# Substitutions in a minibinder against a winged helix-turn-helix domain

The target, a winged helix-turn-helix domain-containing protein from Lachnospiraceae: MPVHLASQFFTLLYLFQHLSWVLSQSAIYEAVWKEPGDKCGSAVVNVVSQIRRKIGDEYIETVVGSGYRFAG

The starting binder, 90 residues long: QSLLEKIKKAPLSPKFKNMYFKVYILQDELNDPDVPFNSEEQREAVREFFKEVIEFLKKEKKKHPELAELFLKEAEDLEKKFEEYVKKNQ

Folding the sequences together gives this model.
């Protein structure tokens, strides 16, 4: 069952709580979706893309091979 | 110029800007008619966020009266919209 949990809001909240940390897709997925991170699929990539479209590209950094961090 | 753009460009603290981004994102997600808040834990987290934002903005009005008032109005309107959404869906 897809759960639409204001995932963009909670993803941004989680990144902000861990400023300067590179958080993996699985870690973000577990914190926000409350399910095992190996079930992430494309969910976190899609949410990050949606956030970037709304507030601009400069606030979430992709660290290739590692994950995302809040860069503000 | 939108409030988002005004806030991005203004000499505001990272804390101020980041709180606004969270309000902006939440507002946009609540405009999606299919977005559920399905747990009391999640609803309470949003309520605590609103309390934090409103309290912060009351203090920020001394430093940034115009932007803090505009943001406060958006946050209060969104809080009302959120509670209407919760009532309609539970």
């Amino acid at each position: 069952m897809p759960v639409h949990l204001a995932s963009q809001f909670f993803t941004l909240l989680y990144l902000f709580q861990h400023l300067s940390w590179v958080l993996s897709q699985s870690a973000i997925y577990e914190a926000v979706w409350k399910e095992p991170g190996d079930k992430c699929g494309s969910a976190v990539v899609n949410v990050v893309s949606q956030i970037r479209r709304k507030i601009g590209d400069e606030y979430i950094e992709t660290v290739v091979g590692s994950g995302y961090r809040f860069a503000g | 110029q939108s409030l988002l753009e005004k806030i991005k460009k203004a000499p505001l603290s990272p804390k101020f800007k980041n709180m606004y981004f969270k309000v902006y994102i939440l507002q946009d997600e609540l405009n999606d008619p299919d977005v559920p808040f399905n747990s009391e834990e999640q609803r309470e987290a949003v309520r605590e966020f609103f309390k934090e934002v409103i309290e912060f903005l009351k203090k920020e009005k001394k430093k940034h009266p115009e932007l803090a008032e505009l943001f406060l109005k958006e946050a209060e309107d969104l809080e009302k919209k959120f509670e209407e959404y919760v009532k309609k869906n539970q």

The site centres on the target's helical residues F9, F10, L12, L13, F16, K54 and I55, with F70 on a strand and H4, L5, A6, E58 and Y59 in loops. The binder lays helix 2 across this largely hydrophobic surface, flanked by helix 1, a loop and helix 3.

All structures and effects on binding here come from computation, not measurement. Each variant is made from and compared with the incumbent, the best design so far.

## The binder's loop and helix 2

Problem: Binder loop residue D34 only grazes target H4. Is the D34N variant an improvement over the starting design?

Solution: No, it is predicted to be on par, so the starting design remains the incumbent. N34 makes no lasting contact, and the charge here seems unimportant.

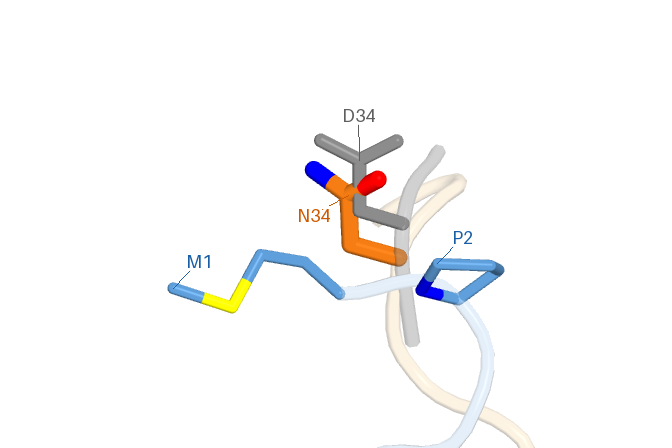
D34N near target M1 and P2, with the old side chain gray, the new one orange and target residues blue. Only one of the repeated predictions is pictured each time, with dashes for its possible hydrogen bonds; a bond that most other predictions lack is treated as absent in the text.

Problem: N18, in binder helix 2, rests against target F16 and F70. True or false: with N18D, the binder no longer binds as well as the incumbent.

Solution: True, it is predicted to bind less well. D18 keeps F16 but loses F70. A carboxylate is costly to strip of water, and these aromatic rings probably offer little in return.

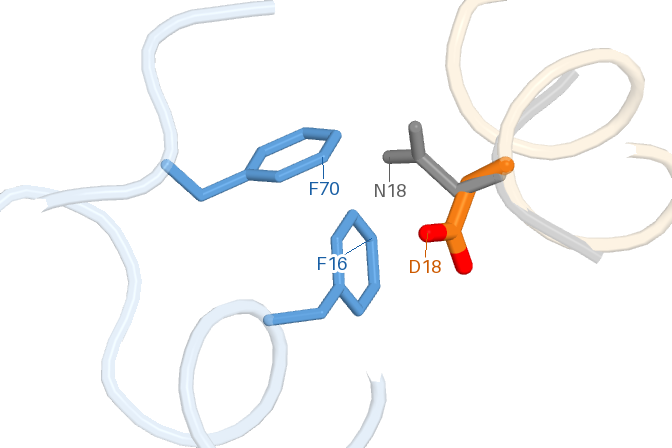
N18D with target F16 and F70.

Problem: E29, in binder helix 2, packs against target A6 and Q8 and hydrogen-bonds to the backbone of target S7, Q8 and F9. Does E29W make a weaker binder?

Solution: Yes, weaker in the model. W29 lies against target L5 and A6 without those hydrogen bonds, and binder I25 loses target K54 and I55. Glutamate probably caps the start of the target helix, accepting bonds from backbone NH groups as tryptophan cannot.

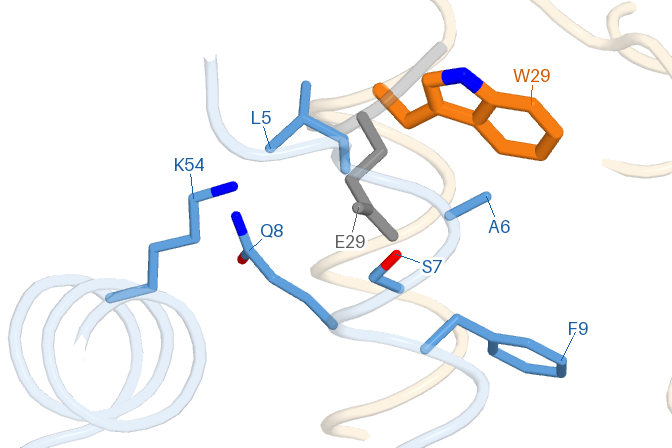
E29W with target L5, A6, S7, Q8, F9 and K54.

Problem: Binder loop residue V35 touches target A6. Is V35M tolerated without loss of affinity?

Solution: Yes, predicted affinity is essentially unchanged, and the incumbent stays. M35 reaches target H4 and L5 instead, apparently trading one modest contact surface for another.

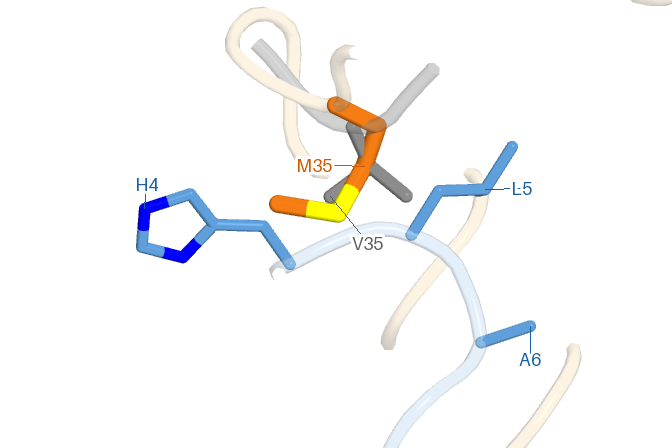
V35M with target H4, L5 and A6.

Problem: Y24, in binder helix 2, leans on target K54. If you tried Y24H, what outcome would you anticipate?

Solution: Essentially no change in predicted binding. H24 only brushes target K54, and binder K8 loses its salt bridge to target E58. Neither close packing here nor that bridge seems essential.

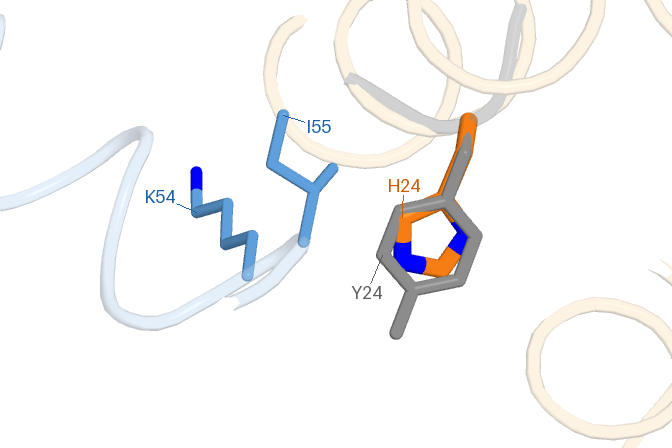
Y24H with target K54 and I55.

Problem: Binder N18 contacts target F16 and F70, while binder loop residue F37 covers target A6 and F10. Is N18V/F37S a weaker or stronger partner?

Solution: Apparently neither, by the prediction. V18 keeps both aromatic partners. S37 gives up the phenylalanine's packing, while binder N38 picks up target L5 and binder Q42 hydrogen-bonds to target H4. The substitutions could be individually neutral or could cancel out.

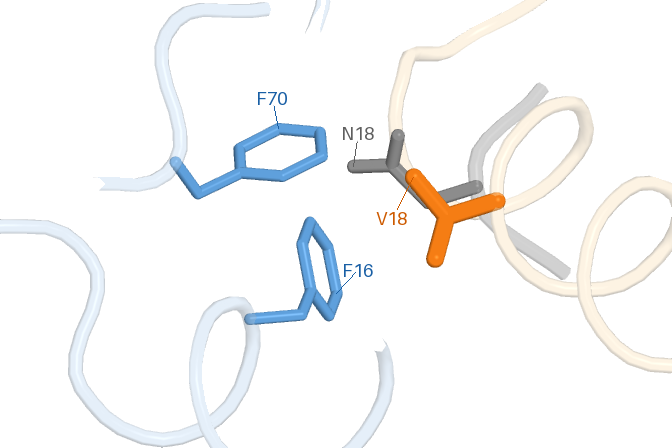
N18V with target F16 and F70.

## Helix 1 and the margins of the interface

Problem: K8, in binder helix 1, hydrogen-bonds to the backbone of target I55, forms a salt bridge with target E58 and lies against target Y59. Is K8G an improvement?

Solution: No, it is a predicted step backward. G8 has no steady contact with the target. Losing the lysine's reach is the likely cause, though glycine may also loosen the helix.

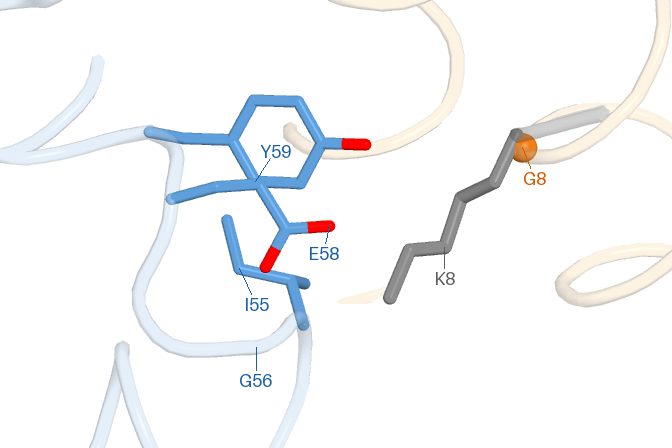
K8G with target I55, G56, E58 and Y59.

Problem: M19, in binder helix 2, has no stable target contact, and binder D34 skims target H4. True or false: with M19A/D34N, the binder no longer binds as well.

Solution: False; it is predicted to bind better and becomes the incumbent. Neither new residue holds a target contact, though binder P14 now meets target G72. Since D34N alone was neutral, M19A probably contributes, alone or through the combination. The contacts do not show why.

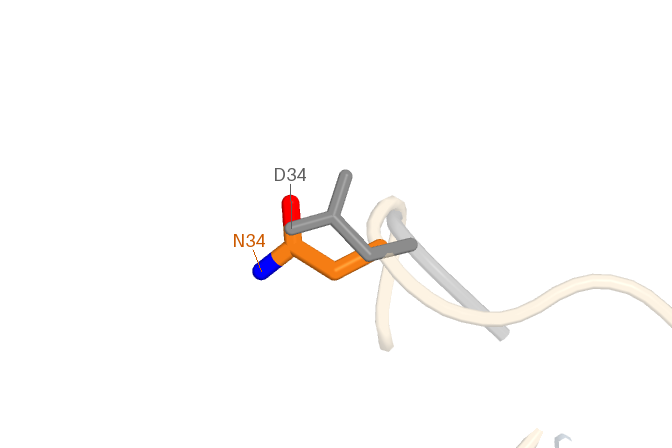
D34N, with no target residue close enough to be drawn.

Problem: Binder loop residue P36 lightly touches target H4 and L5. Does P36S make a weaker binder?

Solution: Not weaker, just equivalent in the model, so it is not kept. The backbone of S36 hydrogen-bonds to that of target H4 and A6, while binder A45 loses target F10. Replacing proline frees a backbone NH, but the new bonds may merely replace bonds to water.

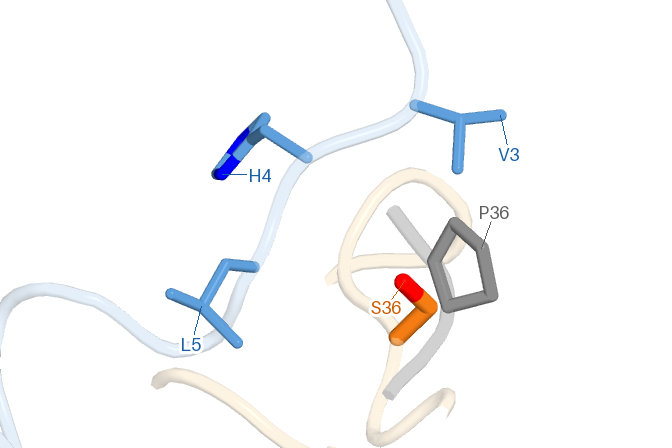
P36S with target V3, H4 and L5.

Problem: Binder Y24 still lies against target K54. Is Y24A tolerated without loss of affinity?

Solution: No, predicted affinity falls. A24 makes no steady target contact. Histidine was tolerated with only a glancing touch, so some bulk, perhaps a ring, may matter more here than tight packing.

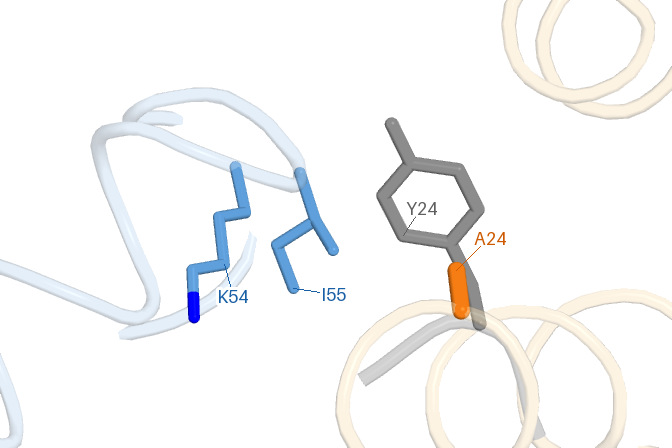
Y24A with target K54 and I55.

Problem: Q42, in binder helix 3, packs against target F10. What would you anticipate from Q42E?

Solution: Essentially no predicted change. E42 still meets target F10, although binder F37 loses target A6. The similarly shaped side chain can probably keep its charged tip in water.

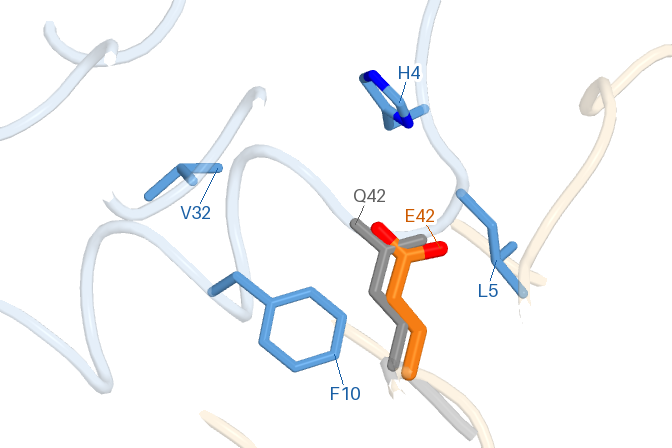
Q42E with target H4, L5, F10 and V32.

## Along the target's hydrophobic face

Problem: Binder N18 remains against target F16 and F70. Is N18A a weaker or stronger partner?

Solution: Stronger, the prediction suggests, and it becomes the incumbent. A18 keeps both rings, binder F21 and K22 gain target F16, and binder P14 gains target F70. Alanine favors helices and has no polar group to bury, so it probably lets helix 2 settle closer. That fits aspartate's penalty and valine's apparent tolerance.

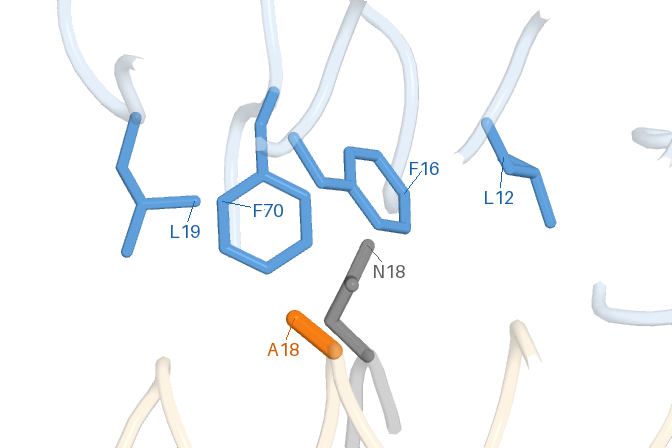
N18A with target L12, F16, L19 and F70.

Problem: L4, in binder helix 1, hardly touches target K54. Is L4Y an improvement?

Solution: No, it is a large predicted step backward. Y4 hydrogen-bonds to the backbone of target K54, but binder K8, P14 and F21 lose target Y59, F70 and F16, respectively. In this design, accommodating the ring may shift the binder off more valuable contacts.

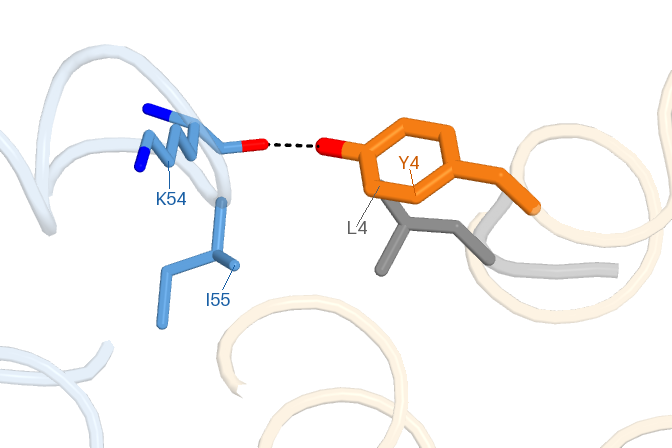
L4Y with target K54 and I55.

Problem: I25, in binder helix 2, nestles among target Q8, F9, L12, K54 and I55. E41, in binder helix 3, forms a salt bridge with target K34. True or false: with I25E/E41D, the binder no longer binds as well.

Solution: True, it is predicted to bind far less well, and the model cannot place it reliably on the target. Burying a charge at position 25 is the likelier cause, but shortening the acid at 41 could contribute; neither is tested alone.

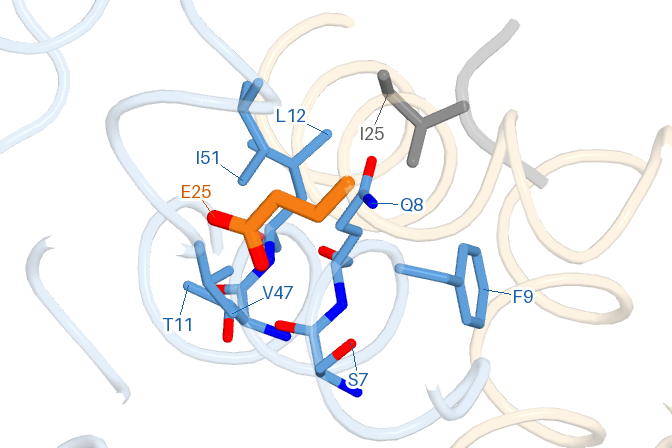
I25E, with the variant laid onto the earlier design's pose, beside target S7, Q8, F9, T11, L12, V47 and I51.

Problem: F21, in binder helix 2, contacts target F16, I55 and Y59, and binder Q42 contacts target F10. Does F21L/Q42N make a weaker binder?

Solution: Yes, weaker by prediction. L21 keeps target I55 and Y59 but loses F16, N42 keeps target F10, and binder P14 loses target F70. Leucine may be too small to span the patch, although the two substitutions are not separated.

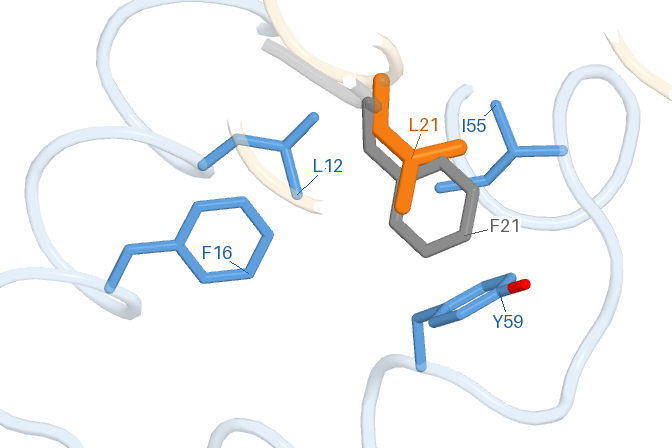
F21L with target L12, F16, I55 and Y59.

Problem: K22, in binder helix 2, lies across target F9, L12, L13 and F16. Is K22T tolerated without loss of affinity?

Solution: Yes, and predicted affinity even improves, making this the incumbent. T22 keeps target F9, L12 and L13. Binder K15 and A19 take up target F16 as A18 leaves it, and K15 also reaches target L19. A compact, uncharged residue probably suits this oily surface better, enough to outweigh losing binder K8's salt bridge and P14's contact with target F70.

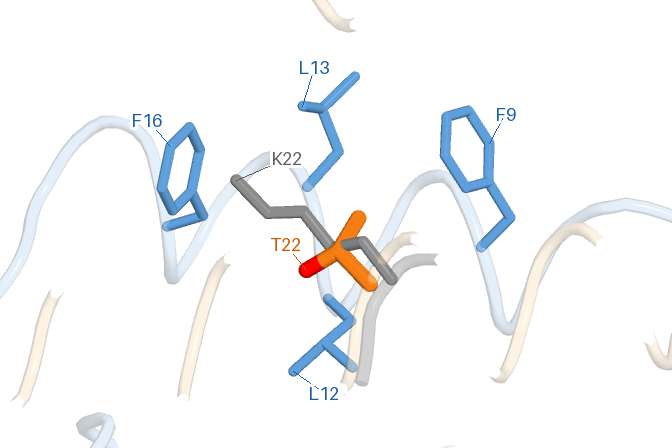
K22T with target F9, L12, L13 and F16.

## The rim of the site

Problem: With T22 in place, binder L4 still only grazes target K54. What would you anticipate from L4Y now?

Solution: Essentially no predicted change, so L4 stays. Y4 again bonds to the backbone of target K54. Binder K8 loses target Y59 and binder F21 loses target F70, but binder K17 picks up both, and K8 regains target E58. This compensation may explain why a substitution that was so costly before is neutral here.

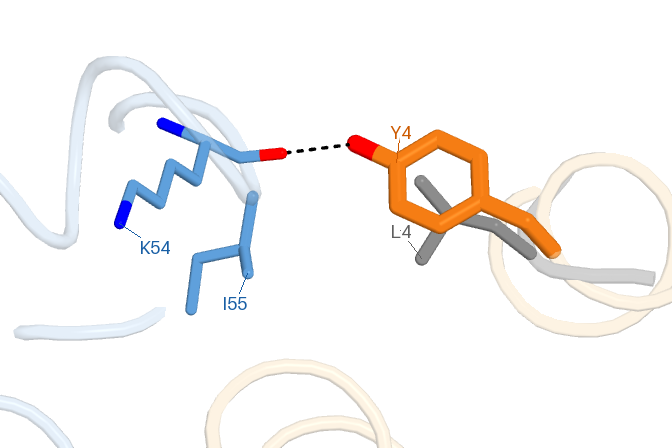
L4Y with target K54 and I55.

Problem: Binder loop residue F37 packs against target A6 and F10. Is F37I a weaker or stronger partner?

Solution: Apparently neither, in the model. I37 keeps target A6 and lets go of F10. Together with the earlier serine variant, this suggests that the ring is dispensable.

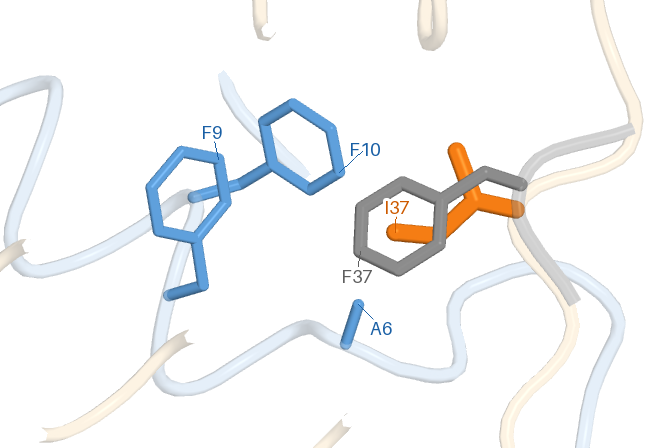
F37I with target A6, F9 and F10.

Problem: P14, in binder helix 2, touches target G72. Is P14Q an improvement?

Solution: No, it is predicted to be on par and is not kept. Q14 packs against target L19 and F70 and hydrogen-bonds to the F70 backbone. The cost of ordering a flexible side chain may offset these gains.

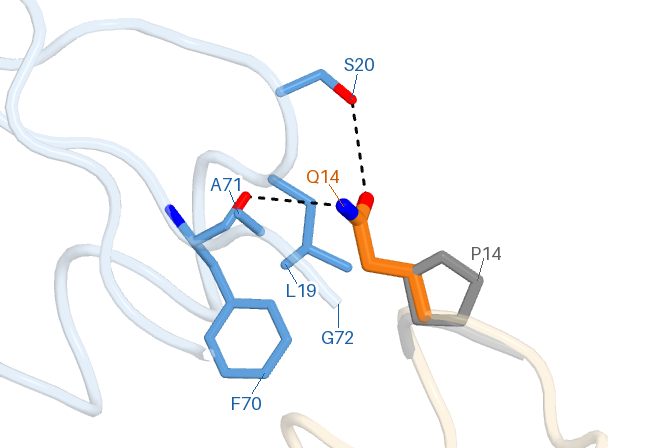
P14Q with target L19, S20, F70, A71 and G72.

## What the target wants

The best design carries N18A/M19A/K22T/D34N. It has a confidently modelled interface and is predicted to bind far better than the starting design.

Its sequence: QSLLEKIKKAPLSPKFKAAYFTVYILQDELNDPNVPFNSEEQREAVREFFKEVIEFLKKEKKKHPELAELFLKEAEDLEKKFEEYVKKNQ

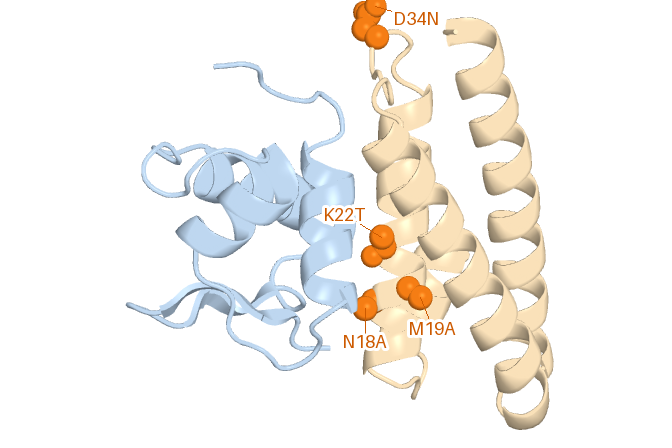
The final complex, with the target pale blue, the binder pale orange and side chains that differ from the start as orange spheres.

The predictions favor a binder whose helix 2 brings small, uncharged side chains to the target's L12, L13, F16 and F70: alanine at 18, threonine at 22 and probably alanine at 19. Beside them, they favor keeping the larger hydrophobic F21 and I25, though both were changed only in paired substitutions. Binder L26, V46 and F49 also cover target F9 but are untested.

Around this core, the predictions favor E29 for bonding to the start of the target helix, K8 for reaching the target's I55 backbone and Y59, and a ring-sized residue at 24 near target K54. Binder positions 14, 34 to 37 and 42 appear more permissive.

The changes to avoid, on these predictions, are placing acids against the hydrophobic face, stripping the side chains from binder positions 8 or 24, and replacing E29 with a bulky aromatic. Tyrosine at binder position 4 is neutral at best, and extra hydrogen bonds at the rim do not by themselves improve predicted binding.